# Side-chain changes in a nanobody directed at CsgE

The site considered here on CsgE, a curli production assembly/transport component, poses a mixed chemical problem. Its helices and an adjoining loop present aliphatic and aromatic side chains among charged and polar ones, so a binder must cover nonpolar surface while leaving polar groups with partners or access to water. All structures and effects on binding below come from computation, not experiment.

Target sequence: MAQEIPISGLIIDSTISRQGHDFANQLSRFWQDIPNTFGKNVVVKEIILPQAGTQVDVIFDKKIIYRTNFGRRLLPLDEKVNQAVVRLVNAVAQTYAEEENPDLAGDEW

Starting nanobody (VHH) sequence: QVQLQESGGGLVQAGGSLRLSCAASGNISNSKFNGWYRQAPGKERELVASIFRSGITIYADSVKGRFTISRDNAKNTVYLQMNSLKPEDTAVYYCAALTPDYDSDSGPPPGVRFYWGQGTQVTVSS

Backbone model:
């Protein structure tokens, strides 16, 4: 296990569709430019709903932190990626707060 | 260890502008992440804007087009330019940094710390 890995986590693409892969790839490139020092991984998971289309979940630390759907009235891909990055940065910040000061992270401070 | 100190908050009329500054005691040019968060009364703290080591910036939807984050490494300071302010922007604003622990050997432990400032009040009157 490389010592560099515990500082930065990975984005794991578990999607199937082209739309899912495009989202995960853009998120991964964005995330590679954005340092992640917690070592926890991000999972991009796709749920295909036969009558409703594709749902994509971004999972960090076993929690769904962002969810979007691909359909005809969707935000541009780059806006979805921006929203996901905002959620990931928030989740990363909260994880650090919980590890360094659990009492504060437990309340709505 | 990095200490962050916000300044530039205050009372401003709707439509006005403010510039927040976050002076750091440590070298922020090595920060993985610098950000501004805010917390309104009765609400959770939320990310407003972030700037990464690469220079990439990210904004919350509620502030896009009105707020600009920037970093001046020579002055060791992060800025948030807030334009077209609304009463909904009223909050305590906190700067934050995710900075590597500077043990530079080849096998560092998890070597990054997340630092918070003390906050500065921004109040936007109608």
């Amino acid at each position: 296990m490389a010592q560099e890995i515990p500082i930065s986590g990975l984005i794991i693409d578990s999607t199937i569709s082209r739309q899912g892969h495009d989202f995960a790839n853009q998120l991964s490139r964005f995330w590679q430019d954005i340092p992640n020092t917690f070592g926890k991984n991000v999972v991009v998971k796709e749920i295909i709903l036969p009558q409703a289309g594709t749902q994509v979940d971004v999972i960090f630390d076993k929690k769904i932190i962002y969810r979007t759907n691909f359909g005809r009235r969707l935000l541009p891909l780059d806006e979805k990626v921006n929203q996901a990055v905002v959620r990931l940065v928030n989740a990363v910040a909260q994880t650090y707060a919980e590890e360094e000061n659990p009492d504060l992270a437990g309340d709505e401070w | 260890q990095v200490q962050l100190q916000e300044s530039g908050g205050g009372l401003v009329q709707a439509g006005g502008s403010l510039r927040l500054s976050c002076a750091a005691s440590g070298n922020i040019s090595n920060s993985k992440f610098n950000g501004w968060y805010r917390q309104a009364p009765g609400k959770e703290r939320e990310l407003v804007a972030s700037i990464f080591r690469s220079g990439i910036t990210i904004y919350a939807d509620s502030v896009k087009g009105r707020f600009t984050i920037s970093r001046d490494n020579a002055k060791n300071t992060v800025y948030l330019q807030m334009n077209s302010l609304k009463p909904e922007d009223t909050a305590v604003y906190y700067c934050a940094a995710l900075t590597p622990d500077y043990d530079s050997d080849s096998g560092p432990p998890p070597g990054v710390r997340f630092y918070w400032g003390q906050g500065t009040q921004v109040t936007v009157s109608s």

Numbering is sequential along each chain and follows no antibody scheme. In the starting model, binder Phe33, Leu47, Phe52, Ile56 and Ile58 cover target Phe30, Ile34, Val85, Val86 and Val89, while binder Leu98 and Phe114 meet target Tyr96. Each step modifies the best design so far, and only improvements are carried forward.

## Step 1: Lys32Leu and Ile58His

Once Lys32Leu and Ile58His are introduced, the predicted interaction weakens. Beforehand, Lys32 in CDR1 rests on target Pro35, and Ile58 in CDR2 on target Phe30, Asn82, Val85 and Val86. The variant cannot be placed reliably. A polar imidazole may suit that largely nonpolar patch poorly, but either change could be responsible.

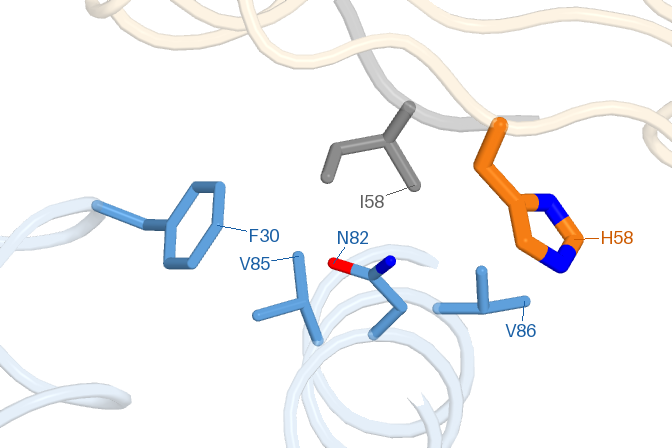
Ile58His, with the old side chain in gray, the new one in orange, and target Phe30, Asn82, Val85 and Val86 in blue. These views use one predicted model apiece and draw its polar contacts as dashes; a bond that most other predictions lack is treated as absent in the text.

## Step 2: Ile58Ala and Phe114Tyr

Tighter binding is computed for Ile58Ala with Phe114Tyr, and both are kept. The small Ala58 retains only target Val85, while Tyr114 in CDR3 preserves the ring's contacts with target Ala93 and Tyr96. Framework Asp61 and Trp116 gain packing against target Gln83 and Trp109, respectively. Less bulk at position 58 may let the surfaces settle together, although neither change is isolated.

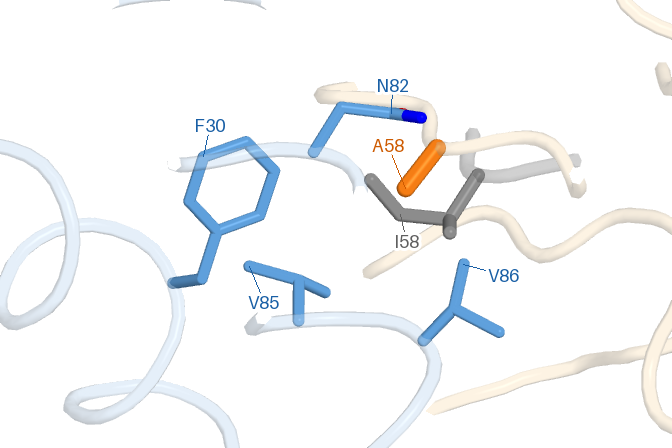
Ile58Ala beside target Phe30, Asn82, Val85 and Val86.

## Step 3: Arg113Gln

Arg113Gln is expected to come out behind the best design so far. Arg113 in CDR3 grazes target Tyr96 and Glu100, whereas glutamine holds no lasting contact. Lost attraction to the glutamate may contribute, but such marginal contacts leave the cause uncertain.

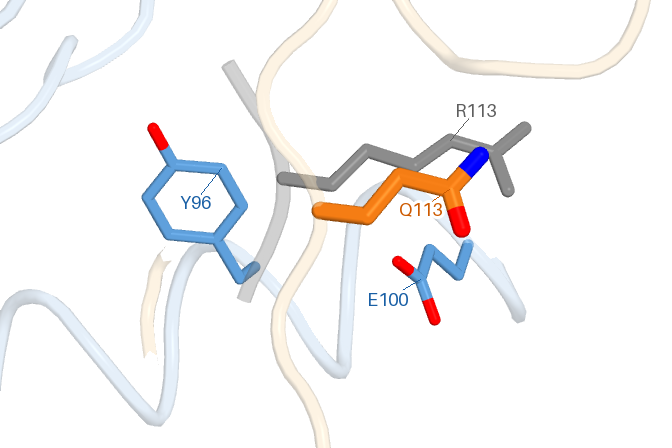
Arg113Gln with target Tyr96 and Glu100.

## Step 4: Phe52Leu and Pro110Asp

With Phe52Leu and Pro110Asp, modelled binding deteriorates sharply. In the best design so far, Phe52 in CDR2 lies against target Phe30, Asp33, Ile34, Val85 and Val89, while Pro110 in CDR3 only brushes target Pro6. No dependable arrangement emerges for the variant. Leucine plausibly fails to fill the ring's space, though the aspartate may also matter.

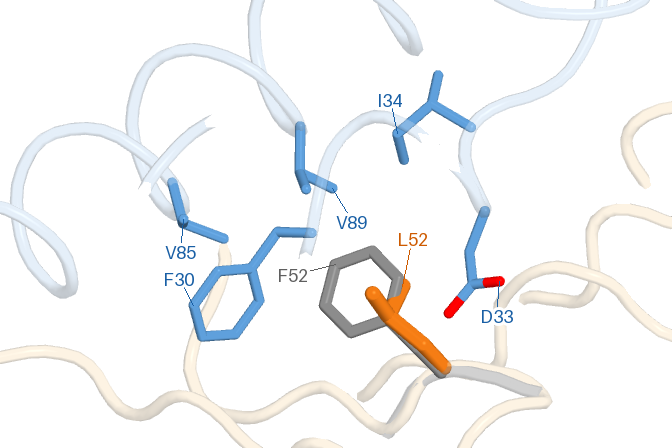
Phe52Leu, with the variant laid onto the earlier design's pose, among target Phe30, Asp33, Ile34, Val85 and Val89.

## Step 5: Phe52Tyr and Leu98Pro

Phe52Tyr with Leu98Pro is predicted to leave the nanobody far less able to bind. The pair alters both the ring on the nonpolar patch and the CDR3 leucine touching target Pro35 and Tyr96, and the new contacts cannot be established. Burying a hydroxyl could be costly, as could proline's restriction of the backbone.

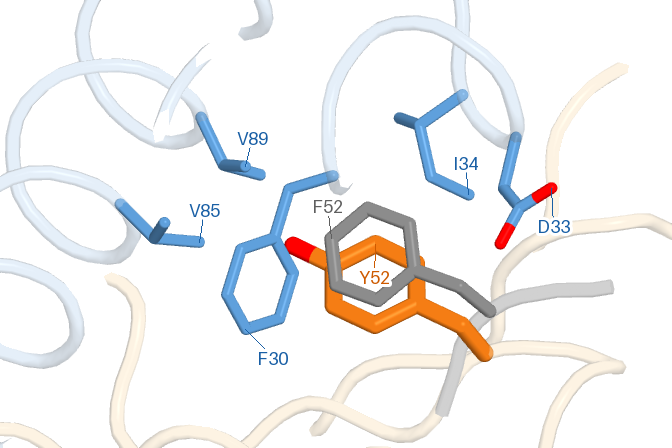
Phe52Tyr among target Phe30, Asp33, Ile34, Val85 and Val89.

## Step 6: Leu98Val

Once Leu98Val is introduced alone, the computed interaction weakens greatly, and the complex has no trustworthy geometry. Valine is shorter than leucine and branches next to the backbone, so it may be unable to bridge target Pro35 and Tyr96.

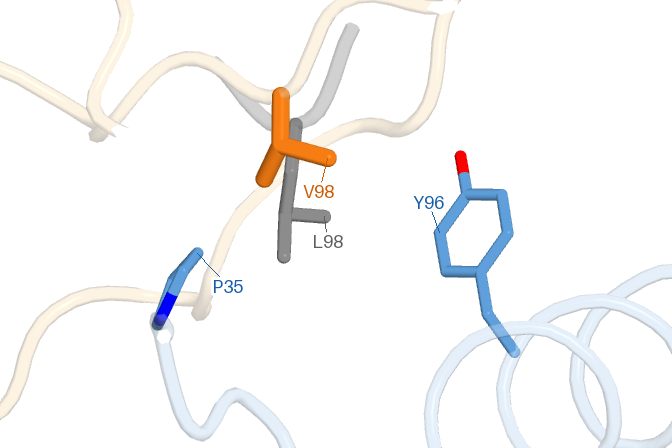
Leu98Val with target Pro35 and Tyr96.

## Step 7: Arg53Lys and Pro110Lys

Essentially unaltered binding is computed for Arg53Lys with Pro110Lys, so neither is kept. Lys53 in CDR2 conserves both the positive charge and the glancing contact with target Asp33. Lys110 trades proline's light touch on target Pro6 for packing against target Glu4, without evident net benefit.

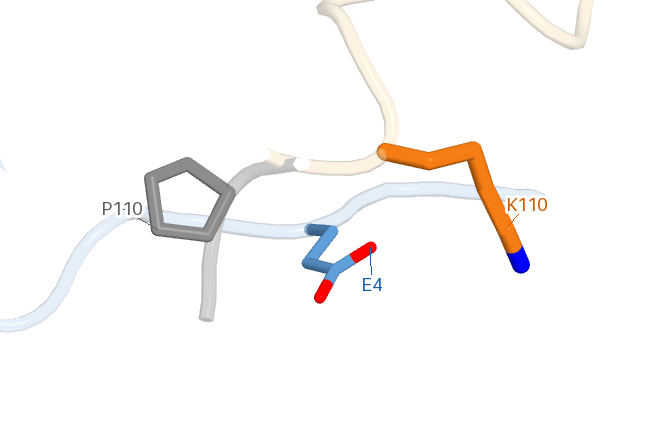
Pro110Lys near target Glu4, with the old binder laid onto the new pose.

## Step 8: Pro109Tyr

Pro109Tyr is expected to fall behind the best design so far. Pro109 in CDR3 scarcely reaches target Pro6, and tyrosine finds no stable partner. These contacts explain little; proline may instead help hold the loop's shape.

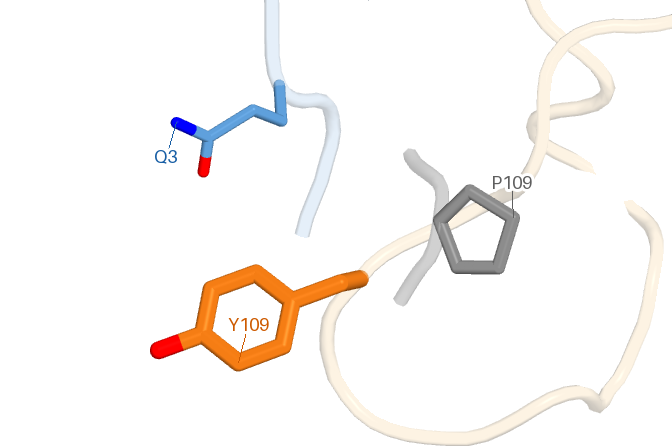
Pro109Tyr near target Gln3, with the old binder laid onto the new pose.

## Step 9: Lys32Phe

With Lys32Phe, predicted binding holds about steady, and lysine stays. The ring rests on target Pro35, as lysine does. Elsewhere, binder Val112 gains contact with target Tyr96 while binder Phe52 loses target Val89, shifts that may offset each other.

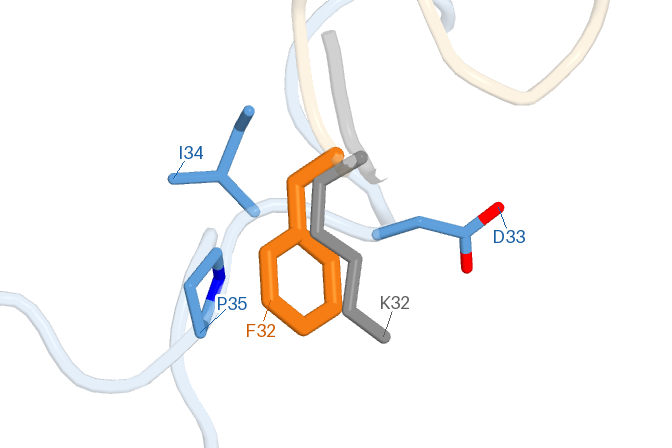
Lys32Phe beside target Asp33, Ile34 and Pro35.

## Step 10: Ile56Arg

Ile56Arg is predicted to leave the nanobody better able to bind, and it is carried forward. Ile56 in CDR2 contacts target Phe30; arginine keeps that contact and also lies along target Arg29. Although this brings like charges close, the added packing of the long side chain apparently outweighs the repulsion.

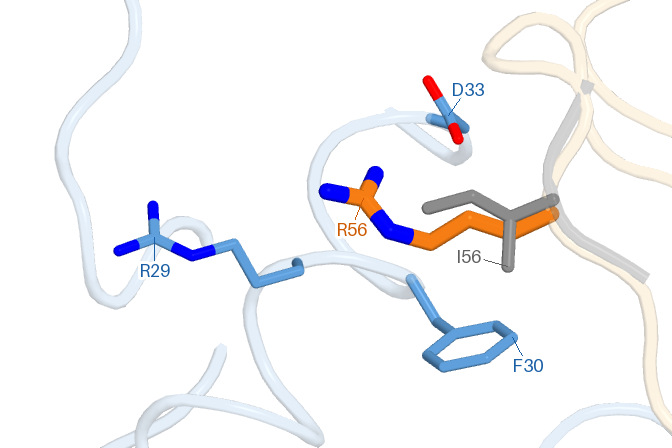
Ile56Arg with target Arg29, Phe30 and Asp33.

## Step 11: Lys32Tyr and Arg113Ser

Once Lys32Tyr and Arg113Ser are introduced, the modelled interaction strengthens, and both are retained. In the preceding model, Lys32 meets target Asp33 and Pro35, and Arg113 forms a salt bridge with target Glu100. Tyr32 now covers target Ile34 and Pro35, while Ser113 gives up the bridge and only skims target Tyr96. A backbone hydrogen bond also forms between framework Leu47 and target Asn90. An aromatic ring plausibly suits the nonpolar loop residues, but phenylalanine there brings no gain, and the credit belongs to the pair.

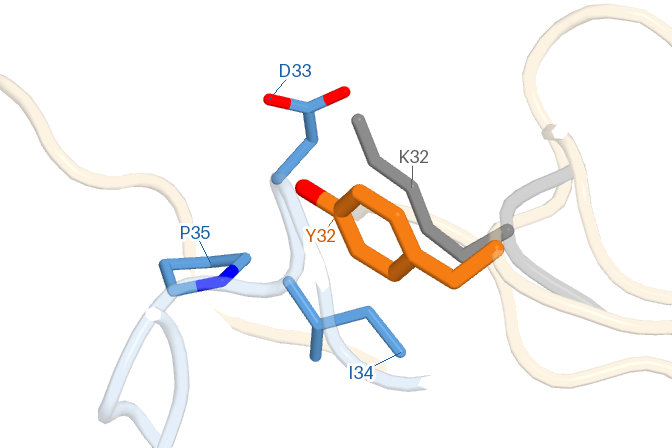
Lys32Tyr beside target Asp33, Ile34 and Pro35.

## Step 12: Phe52Leu

Much weaker binding is computed for Phe52Leu alone. Phe52 now spans target Phe30, Trp31, Ile34, Val85 and Val89, whereas the leucine variant has no credible placement. Unlike step 4, this isolates the change, suggesting that the patch needs the broad, flat ring and that hydrophobicity is insufficient.

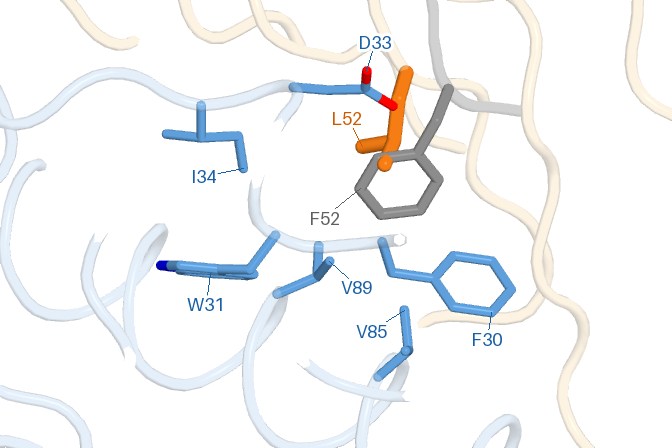
Phe52Leu among target Phe30, Trp31, Asp33, Ile34, Val85 and Val89.

## Step 13: Asp101Ile

Asp101Ile is expected to come out roughly level with the best design so far and is not adopted. Neither side chain at this CDR3 position engages the target consistently, which may explain why losing the charge matters little. Binder Phe33 gains contact with target Ile34, to no clear advantage.

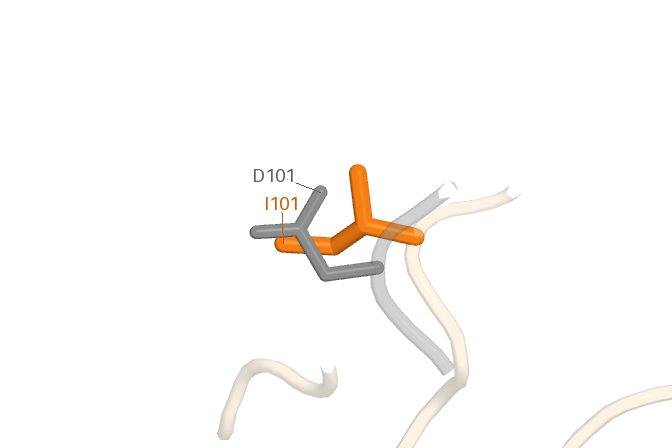
Asp101Ile, with no target residue close enough to be drawn.

## Step 14: Leu98Ile

With Leu98Ile, predicted binding deteriorates severely. Leucine lies against target Tyr96, but isoleucine meets target Pro35 instead, and the nanobody shifts. Binder Tyr32 loses target Ile34, binder Phe52 loses target Trp31, and the hydrogen bond from binder Leu47 to target Asn90 disappears. Because these side chains are isomers, shape is the likely cause: isoleucine, like valine, branches at the beta carbon.

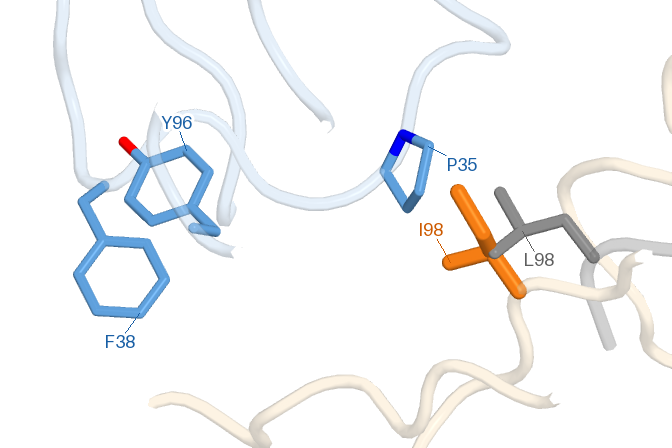
Leu98Ile with target Pro35, Phe38 and Tyr96.

## Step 15: Val112Asn

The Val112Asn variant is modelled as better able to bind, and the change is kept. Val112 in CDR3 touches target Phe38 and Tyr96, whereas asparagine touches target Pro35 and Tyr96. Binder Phe33 gains target Ile34, although that also occurs without benefit in step 13. The planar amide may fit better between the proline and tyrosine rings; no new hydrogen bond accounts for the gain.

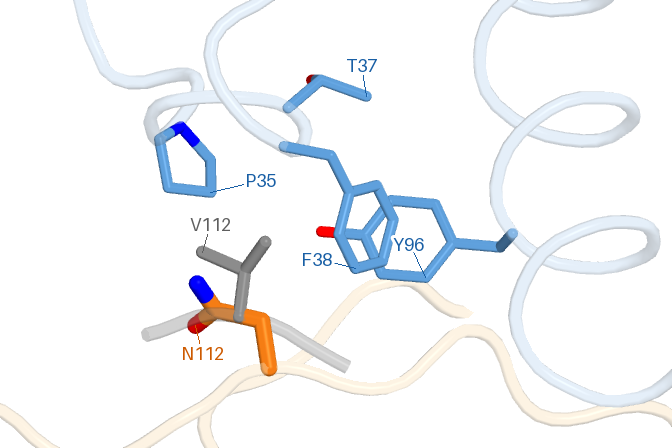
Val112Asn with target Pro35, Thr37, Phe38 and Tyr96.

## Step 16: Asn30Ser

Once Asn30Ser is introduced, the predicted interaction persists much as before, and asparagine stays. Both residues are small and polar, and neither maintains contact with the target from this CDR1 position.

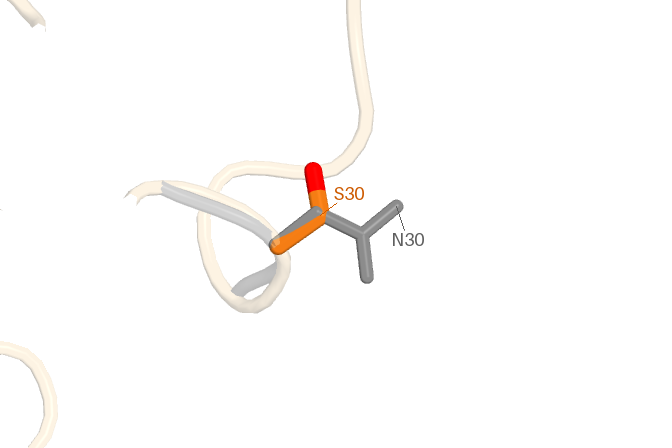
Asn30Ser, with no target residue near enough to be shown.

## Step 17: Tyr59Phe

Little difference in binding is computed for Tyr59Phe, which is set aside. This CDR2 residue makes a backbone hydrogen bond to target Asn82 before and after the change, so its hydroxyl appears dispensable.

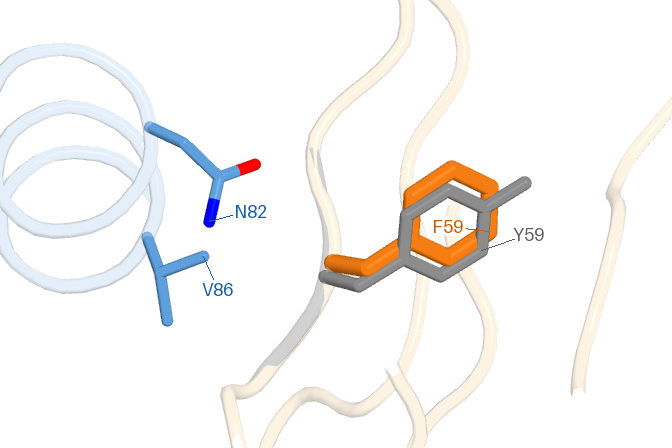
Tyr59Phe beside target Asn82 and Val86.

## The final design and what the target favors

The best design overall carries Lys32Tyr, Ile56Arg, Ile58Ala, Val112Asn, Arg113Ser and Phe114Tyr. Its predicted binding is far better than that of the starting design, and its interface is modelled with confidence.

Final sequence: QVQLQESGGGLVQAGGSLRLSCAASGNISNSYFNGWYRQAPGKERELVASIFRSGRTAYADSVKGRFTISRDNAKNTVYLQMNSLKPEDTAVYYCAALTPDYDSDSGPPPGNSYYWGQGTQVTVSS

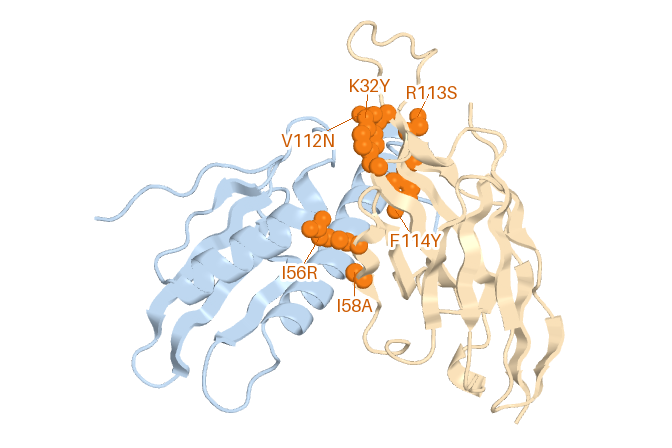
The final complex, with the target in pale blue, the binder in pale orange and the side chains that differ from the start as orange spheres.

The predictions favor a precisely shaped nonpolar core: binder Phe52 against target Phe30, Trp31, Ile34, Val85 and Val89, and binder Leu98 against target Pro35 and Tyr96. Binder Phe33 and Leu47, never varied, extend this surface, while binder Tyr59, through a backbone interaction, and Asp61 hydrogen-bond to target Asn82 and Gln83.

Around the core, they favor a long arginine at binder position 56, which in the final model also hydrogen-bonds to the backbone of target Arg29, and a compact amide at binder position 112. Binder Tyr32 on target Pro35, binder Tyr114 on target Val92, Ala93 and Tyr96, and the binder's small Ala58 and Ser113 are supported only as members of pairs.

The predictions argue against leucine at binder position 52, beta-branched residues at 98, tyrosine at 109 and glutamine at 113. In the core especially, they favor preserving side-chain shape, since even conservative changes there carry a large computed cost.